A leucine on a strand of the target, a putative phage protein from Xenorhabdus bovienii, lay at the centre of this site, where both chains of an antibody Fv closed around it. All structures and binding outcomes here were computational predictions from modelled interfaces, and none was measured.

Target: MKSLTLTIQKIIDIAKFAGLHIENQEIDTNAEFIIRKDVDVLQDDGSVYTGLVVFDAEYPEEGAMPIE

Starting Fv: VH: EVQLVESGPALVKPTQTLTLTCSFSGFSLSDSYVPVSWIRQPPGKALEWLALIEIDDDDDYITYSSSLKTRLTISKDTSKSQVVLTMTNMDPVDTATYYCARLAYEYTSSDLTPYLWGRGTLVTVSS VL: QPVLTQPPSASGTPGQRVTISCSGSSSIIGSGGISWYQQVPGTAPKLLIYGTNKRASGVPDRFSGSKSATSASLAISGLQSEDEADYYCAAYVGSGPPYTVFGGGTKLTVL

A model of the two together, with the target as the first chain:
């Protein structure tokens, strides 16, 4: 199963579909985020999360965000 | 539960090629993002990192220890849930326990940290 | 040559507090989190501390970690006989091709 790549534009489109107001931002809407499956994450409390995780493709040092 | 087990020959002669296998149980490599490192430890000495493979669907991202990279090859066999390390031109100084480890991301930094280790396999290089 | 330097040995008596240092360049220690591993002779390393000061699951709170720009420290309070082991610090270097660096290790003896 492949990872899912979303541009910031696609993320904005999803937020608008959910009913959120997204004001025009000075952002590169072509920047990409990647969702990966079955990723292990060491959390702040010592626990290990395994599941879907979002990464900033250009700046992976910004962290690995669990989304489940 | 997820487990890693190293396998390979206990004895290797100088100049031979070593092939080590890291077998995973509890999940499939073809459906998961799996970062794996190989680390070795000569008897009575420190841990030494050898290689990283980040298994990501059809794309693998591979990094080798700079001092050993001409001798190392890391690959995957998803049908067998295995990661394979090959090391050419073995020498007695390569005698060590070889470990594979699964890495986890740290929540706030995306640092990769070895956290699940196999039990290790001792490889002796001797005539 | 390890880029992370640890004292080769440390010792203490039960109940004491001991610290193990890990020295390196600011580009290695200052740039990211430090992890610590415990290795009982004849066994694989076990993750104790990650992100400098976060305990892995199941690790007693008498183990703690800290760092400065060029040094990291593992502290063990209330020392127990089962703490006798080798201890390794480690750093992940993610800039450029990523790799892990281990310290030279410290043999802790409980007297």
């Amino acid at each position: 199963m492949k990872s899912l790549t979303l541009t910031i534009q696609k993320i904005i489109d999803i937020a608008k579909f959910a009913g959120l107001h997204i004001e025009n931002q000075e952002i590169d809407t072509n920047a990409e985020f990647i969702i990966r499956k079955d990723v292990d994450v060491l959390q702040d409390d010592g626990s290990v999360y395994t599941g879907l995780v979002v990464f900033d493709a250009e700046y992976p040092e910004e962290g690995a965000m669990p989304i489940e | 539960e997820v487990q890693l087990v190293e396998s390979g020959p206990a004895l290797v002669k100088p100049t031979q090629t070593l092939t080590l296998t890291c077998s995973f149980s509890g999940f499939s490599l073809s459906d998961s993002y799996v970062p794996v490192s190989w680390i070795r430890q000569p008897p009575g000495k420190a841990l030494e990192w050898l290689a990283l493979i980040e298994i990501d669907d059809d794309d693998d991202y591979i990094t080798y220890s700079s001092s050993l990279k001409t001798r190392l090859t890391i690959s995957k066999d998803t049908s067998k849930s295995q990661v394979v390390l090959t090391m050419t031109n073995m020498d007695p100084v390569d005698t060590a326990t070889y470990y594979c480890a699964r890495l986890a991301y740290e929540y706030t930094s995306s640092d990769l940290t070895p956290y699940l280790w196999g039990r290790g396999t001792l490889v002796t290089v001797s005539s | 040559q390890p880029v992370l330097t640890q004292p080769p040995s440390a010792s203490g008596t039960p109940g004491q507090r001991v610290t193990i240092s890990c020295s390196g360049s600011s580009s290695i220690i200052g740039s990211g989190g430090i992890s610590w591993y415990q290795q009982v002779p004849g066994t694989a390393p076990k993750l104790l501390i990650y992100g400098t000061n976060k305990r892995a699951s199941g690790v007693p709170d008498r183990f703690s970690g800290s760092k400065s720009a060029t040094s990291a420290s593992l502290a063990i309070s209330g020392l127990q006989s089962e703490d006798e082991a080798d201890y390794y610090c480690a750093a992940y270097v993610g800039s450029g091709p990523p790799y892990t660096v281990f310290g030279g290790g410290t043999k802790l003896t409980v007297l």

Numbering runs sequentially along each chain, not by an antibody scheme. In the starting design, the first parent, that leucine, target Leu42, met heavy-chain Ala104 and Thr113 and light-chain Leu47 and Tyr50. Heavy-chain Tyr105 and Tyr107, in CDR-H3, paired their backbones with the same strand, while heavy-chain Arg102 formed a salt bridge with target Asp40.

Round 1, heavy-chain Y33M+S109A, ranked lower than the parent. In CDR-H1, Tyr33 had rested on target Arg36 and Val39 and shared a backbone hydrogen bond with Lys37. Methionine lay against target Lys2 and Arg36 without that bond, and the salt bridge from heavy-chain Asp56 to Arg36 disappeared. Position 109 only grazed the target either way, so position 33 was the likelier cause, though not isolated.

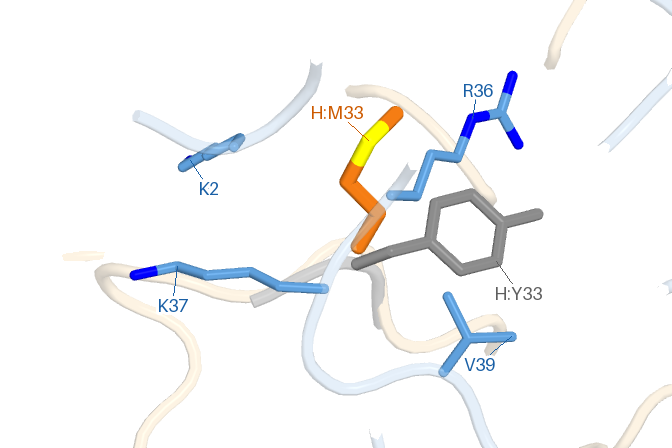
Heavy-chain Y33M near target Lys2, Arg36, Lys37 and Val39, with the old side chain gray, the new one orange and target residues blue. Here and below, any dashes link polar atoms that lie close in one sampled model; the discussion ignores those that don't recur across predictions.

Heavy-chain S30I, in round 2, scored about level with the parent and was not kept. Neither serine nor isoleucine held a steady target contact from this CDR-H1 position, so the added hydrocarbon apparently had nothing to bury itself against.

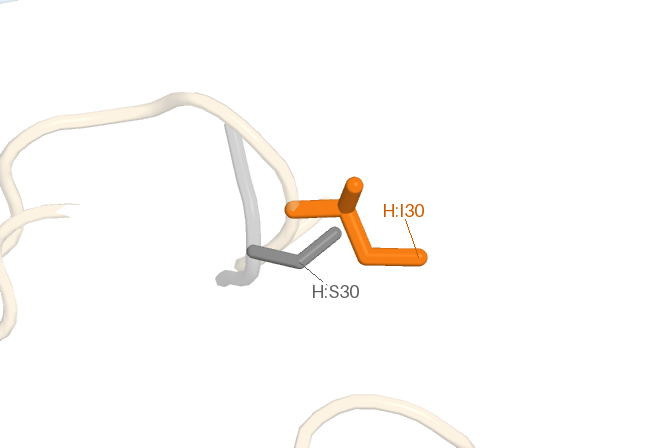
Heavy-chain S30I, with no target residue close enough to draw.

In round 3, light-chain A56I+G94R brought a predicted gain and became the parent. Gly94 in CDR-L3 had made no steady contact, whereas arginine reached target Pro60. Its length and positive charge plausibly suited a short helix that also carried Glu61 and Glu62. Ile56 in CDR-L2 only brushed target Leu42 and Gly46, and this round could not divide the credit.

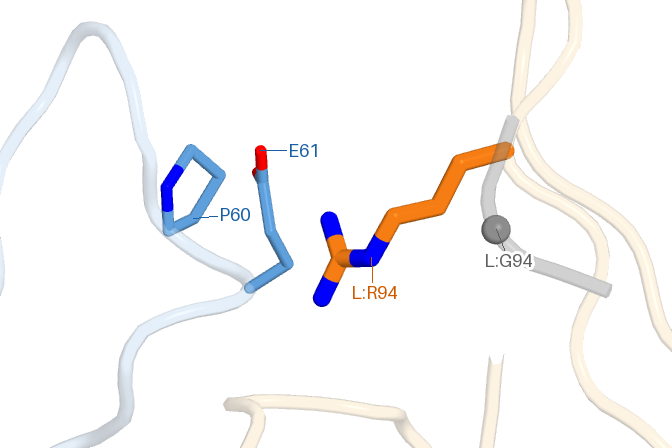
Light-chain G94R beside target Pro60 and Glu61.

Round 4 tried heavy-chain E106I+Y107E, which was predicted to boost binding and was carried forward. Position 106 stayed at the fringe of target Leu42 but shed a charge near an acidic surface. Tyr107 had contacted target Leu42, Gln43 and Asp44. Glutamate kept the backbone bonds to Leu42 and Ala64, lay against Val41, Gln43 and Pro66, and hydrogen-bonded to the Asp44 backbone. It also put a like charge near Asp44, so a better fit may have outweighed some repulsion. Elsewhere, heavy-chain Tyr33 and Glu54 gained polar contacts with target Arg36.

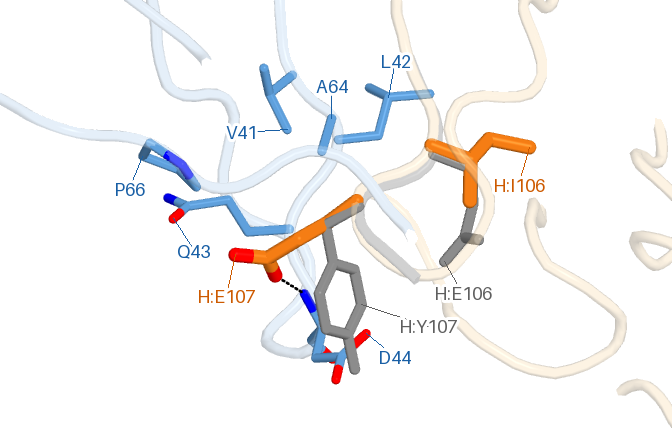
Heavy-chain E106I+Y107E with target Val41, Leu42, Gln43, Asp44, Ala64 and Pro66.

Light-chain Y50R+S57A gave a large predicted loss in round 5. Framework Tyr50 had covered target Leu42 and Gln43 and hydrogen-bonded to the backbones of Gln43 and Gly46. Arginine still touched Leu42 and bonded to the strand, but lost the Gln43 packing and the Gly46 bond, and light-chain Leu47 came off Leu42. Ala57 preserved serine's backbone bond to Gly46, which suggested that the trouble lay in trading a flat ring for a flexible cation.

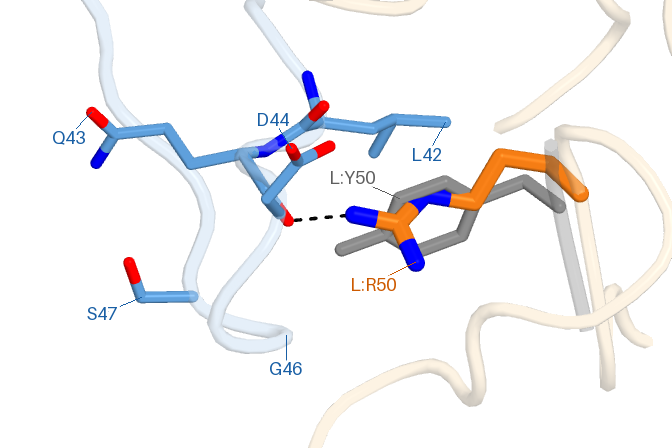
Light-chain Y50R near target Leu42, Gln43 and Gly46.

Round 6, heavy-chain S30L+D31L, left predicted binding essentially unchanged, and the parent stayed. Old and new residues alike only skimmed the target, position 30 near Lys2 and position 31 near Lys2, Lys37 and Asp38. This charged rim apparently offered leucine no pocket.

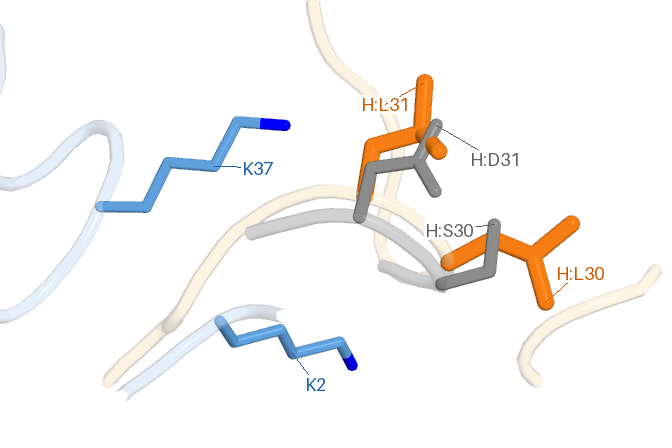
Heavy-chain S30L+D31L near target Lys2 and Lys37.

With heavy-chain Y33N, round 7 ranked alongside the parent without displacing it. Asparagine gave up tyrosine's contact with target Val39 and its hydrogen bond to Arg36, but still leaned on Arg36 and bonded to the backbones of Lys2 and Lys37. Unlike methionine, it retained the backbone pairing with Lys37, which may have mattered more than the ring.

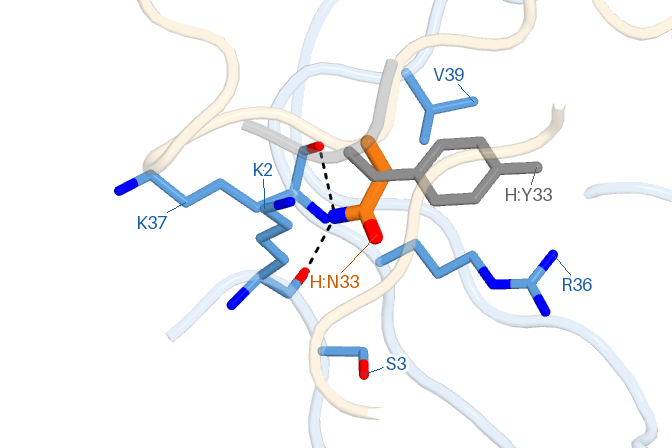
Heavy-chain Y33N among target Lys2, Arg36, Lys37 and Val39.

Heavy-chain S30G+I106S scored far below the parent in round 8. Gly30 lost a glancing contact with target Lys2, while Ser106 actually sat closer against Leu42 than isoleucine had and gained a backbone bond to Ala64. Heavy-chain Tyr33 and Glu54 lost their polar contacts with target Arg36, but the contacts did not readily explain so large a drop. Either replacement might have loosened its loop.

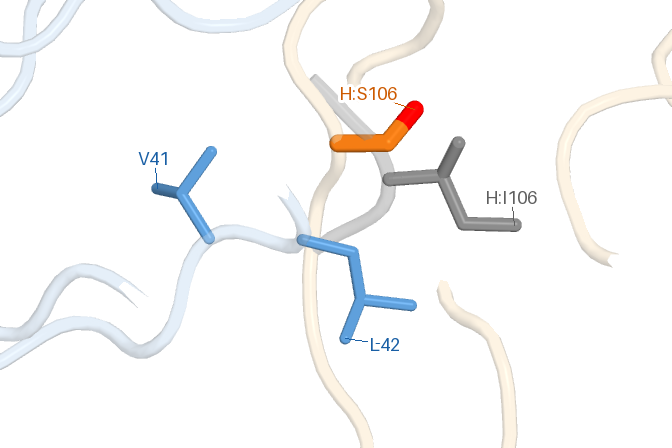
Heavy-chain I106S beside target Val41 and Leu42.

Round 9's light-chain R94L was predicted to diminish binding. Arginine had rested on target Pro60, whereas leucine, like the original glycine, found no steady contact. This single replacement supported a role for Arg94 in round 3, probably through reach, charge or both.

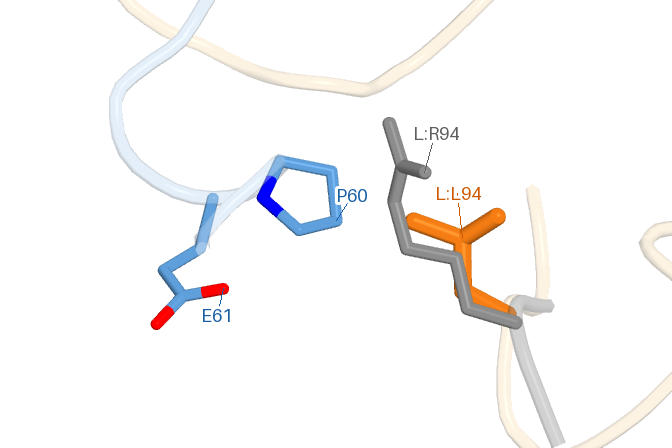
Light-chain R94L near target Pro60 and Glu61.

Light-chain S57D made no appreciable predicted difference in round 10 and was set aside. Aspartate kept the backbone bond to target Gly46 and added packing against Gly46 and Ser47. That bond had now survived with serine, alanine and aspartate, as expected of a contact that needs no side chain.

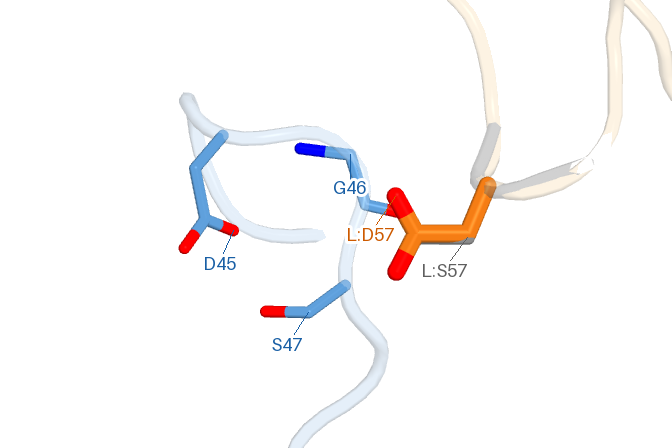
Light-chain S57D beside target Asp45, Gly46 and Ser47.

In round 11, light-chain Y50H scored on a par with the parent, which was retained. Histidine lost tyrosine's bond to target Gly46 but still covered Leu42 and Gln43 and bonded to the Gln43 backbone. Set beside round 5, this suggested that a ring over the strand counted for more than the Gly46 bond.

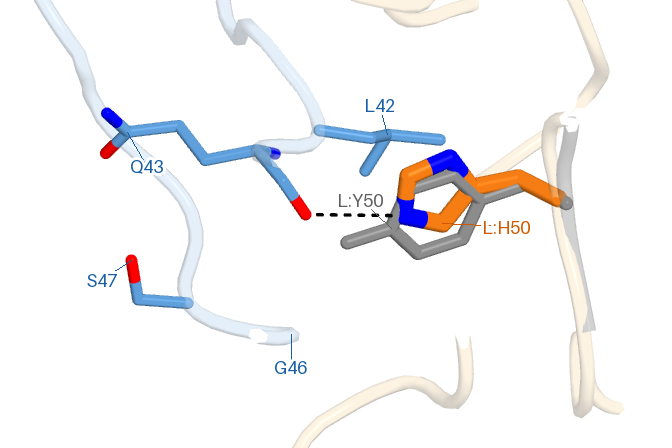
Light-chain Y50H against target Leu42 and Gln43, near Gly46.

Round 12 combined heavy-chain S32H with light-chain R55T, for a predicted loss. Ser32 had hydrogen-bonded to target Asp38. Histidine still touched Asp38 and gained a backbone bond to Lys2, but the Asp38 bond vanished, as did the pairing of heavy-chain Tyr33 with target Lys37. Light-chain position 55 remained marginal near target Gly46, so the bulkier histidine may have unseated CDR-H1, though it was not tested alone.

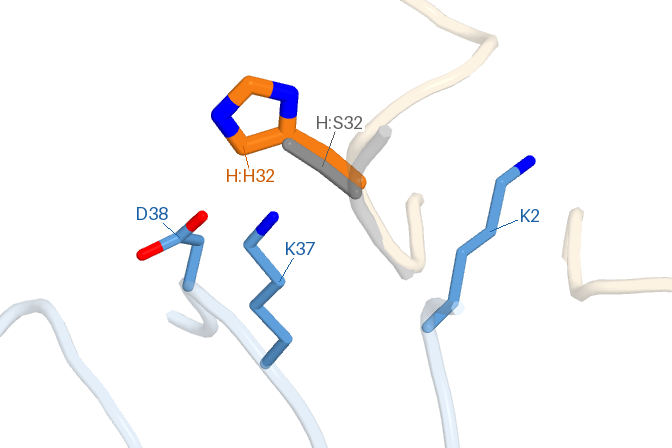
Heavy-chain S32H near target Lys2, Lys37 and Asp38.

Heavy-chain S110G ranked higher in round 13 and became the parent. Ser110 in CDR-H3 had hydrogen-bonded to the backbones of target Pro60, Gly63 and Ala64, whereas glycine scarcely touched them. Heavy-chain polar contacts with target Arg36 also went, while light-chain Arg94 gained contact with target Glu61. Lost bonds cannot explain a gain, but glycine's small size and flexibility may have let the loop settle and Arg94 approach the acidic helix.

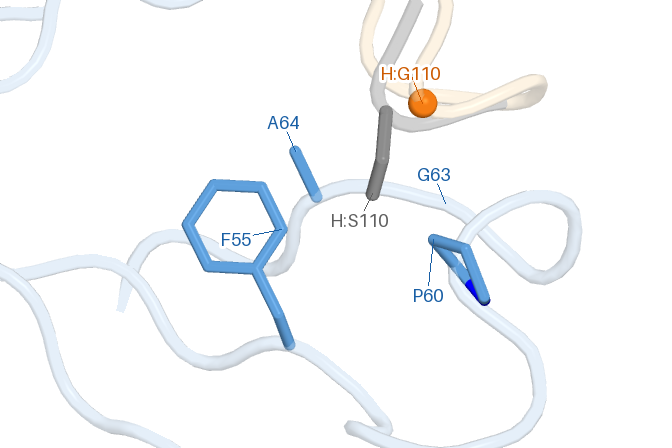
Heavy-chain S110G near target Phe55, Pro60, Gly63 and Ala64.

For round 14, heavy-chain Y33K+G110Y was predicted to diminish binding sharply. Lys33 abandoned target Arg36, Val39 and the Lys37 backbone and touched only Lys2, placing a positive charge in an already basic patch. Heavy-chain Ser32 also let go of target Asp38. Tyr110 packed against target Phe55 and Pro60, but its bulk may have shifted the binder, and either replacement could have contributed.

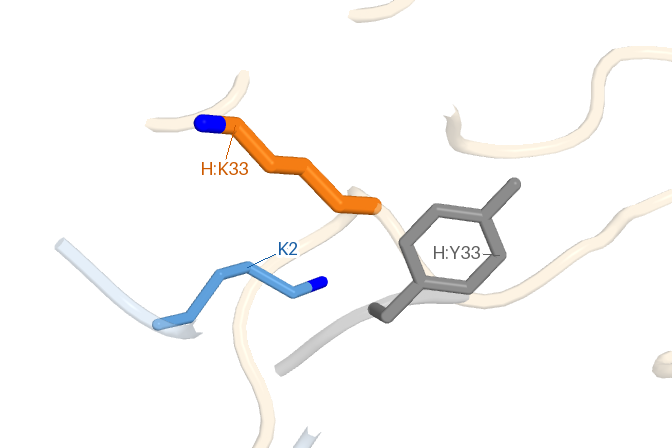
Heavy-chain Y33K near target Lys2, with the old binder laid onto the new pose.

Round 15, heavy-chain Y115L, ranked about even with the parent and was not adopted. Leucine lay against target Asp40 and Val48 just as tyrosine had, so hydrophobic bulk seemed sufficient at this end of CDR-H3.

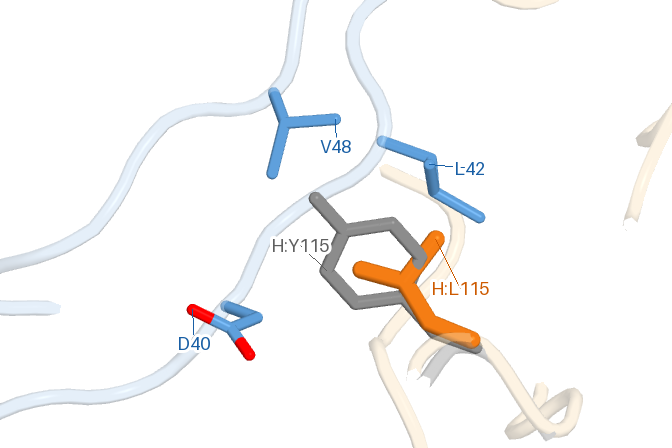
Heavy-chain Y115L with target Asp40, Leu42 and Val48.

The best design overall was the one made in round 13, carrying heavy-chain E106I+Y107E+S110G and light-chain A56I+G94R. It scored far above the start, with a confidently predicted interface.

Final Fv: VH: EVQLVESGPALVKPTQTLTLTCSFSGFSLSDSYVPVSWIRQPPGKALEWLALIEIDDDDDYITYSSSLKTRLTISKDTSKSQVVLTMTNMDPVDTATYYCARLAYIETSGDLTPYLWGRGTLVTVSS VL: QPVLTQPPSASGTPGQRVTISCSGSSSIIGSGGISWYQQVPGTAPKLLIYGTNKRISGVPDRFSGSKSATSASLAISGLQSEDEADYYCAAYVRSGPPYTVFGGGTKLTVL

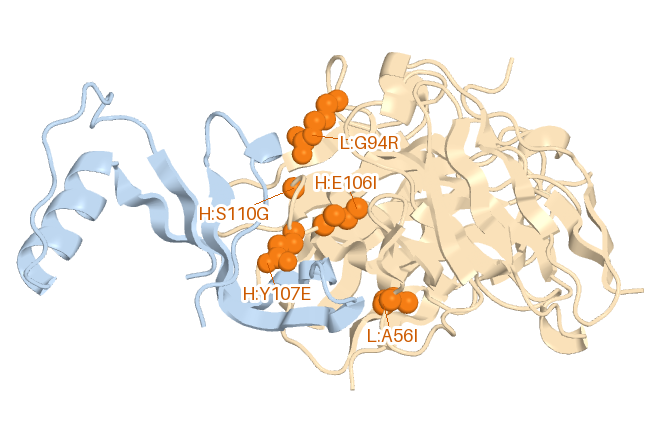
The final complex, with the target pale blue, the binder pale orange and side chains that differ from the start as orange spheres.

The predictions favored a binder built along the target strand around Leu42. Heavy-chain Tyr105 and Glu107 supplied backbone pairing, Arg102 answered target Asp40, and Ala104 joined light-chain Leu47 against Leu42, although only position 107 among these was varied. Light-chain position 50 did best with a ring, and heavy-chain position 115 accepted tyrosine or leucine. At the target's acidic helix, the models preferred a long, positive side chain at light-chain 94 and glycine at heavy-chain 110. Near target Lys37 and Asp38, they favored a small hydrogen-bonding residue at heavy-chain 32 and tyrosine or asparagine at 33.

Leucine at light-chain 94 was the clearest thing to avoid. With less certainty, since they came in pairs, the predictions also disfavored arginine at light-chain 50 and, in the heavy chain, glycine at 30, histidine at 32, methionine or lysine at 33, serine at 106 and tyrosine at 110. Extra hydrophobic bulk at heavy-chain 30 and 31 offered no predicted benefit.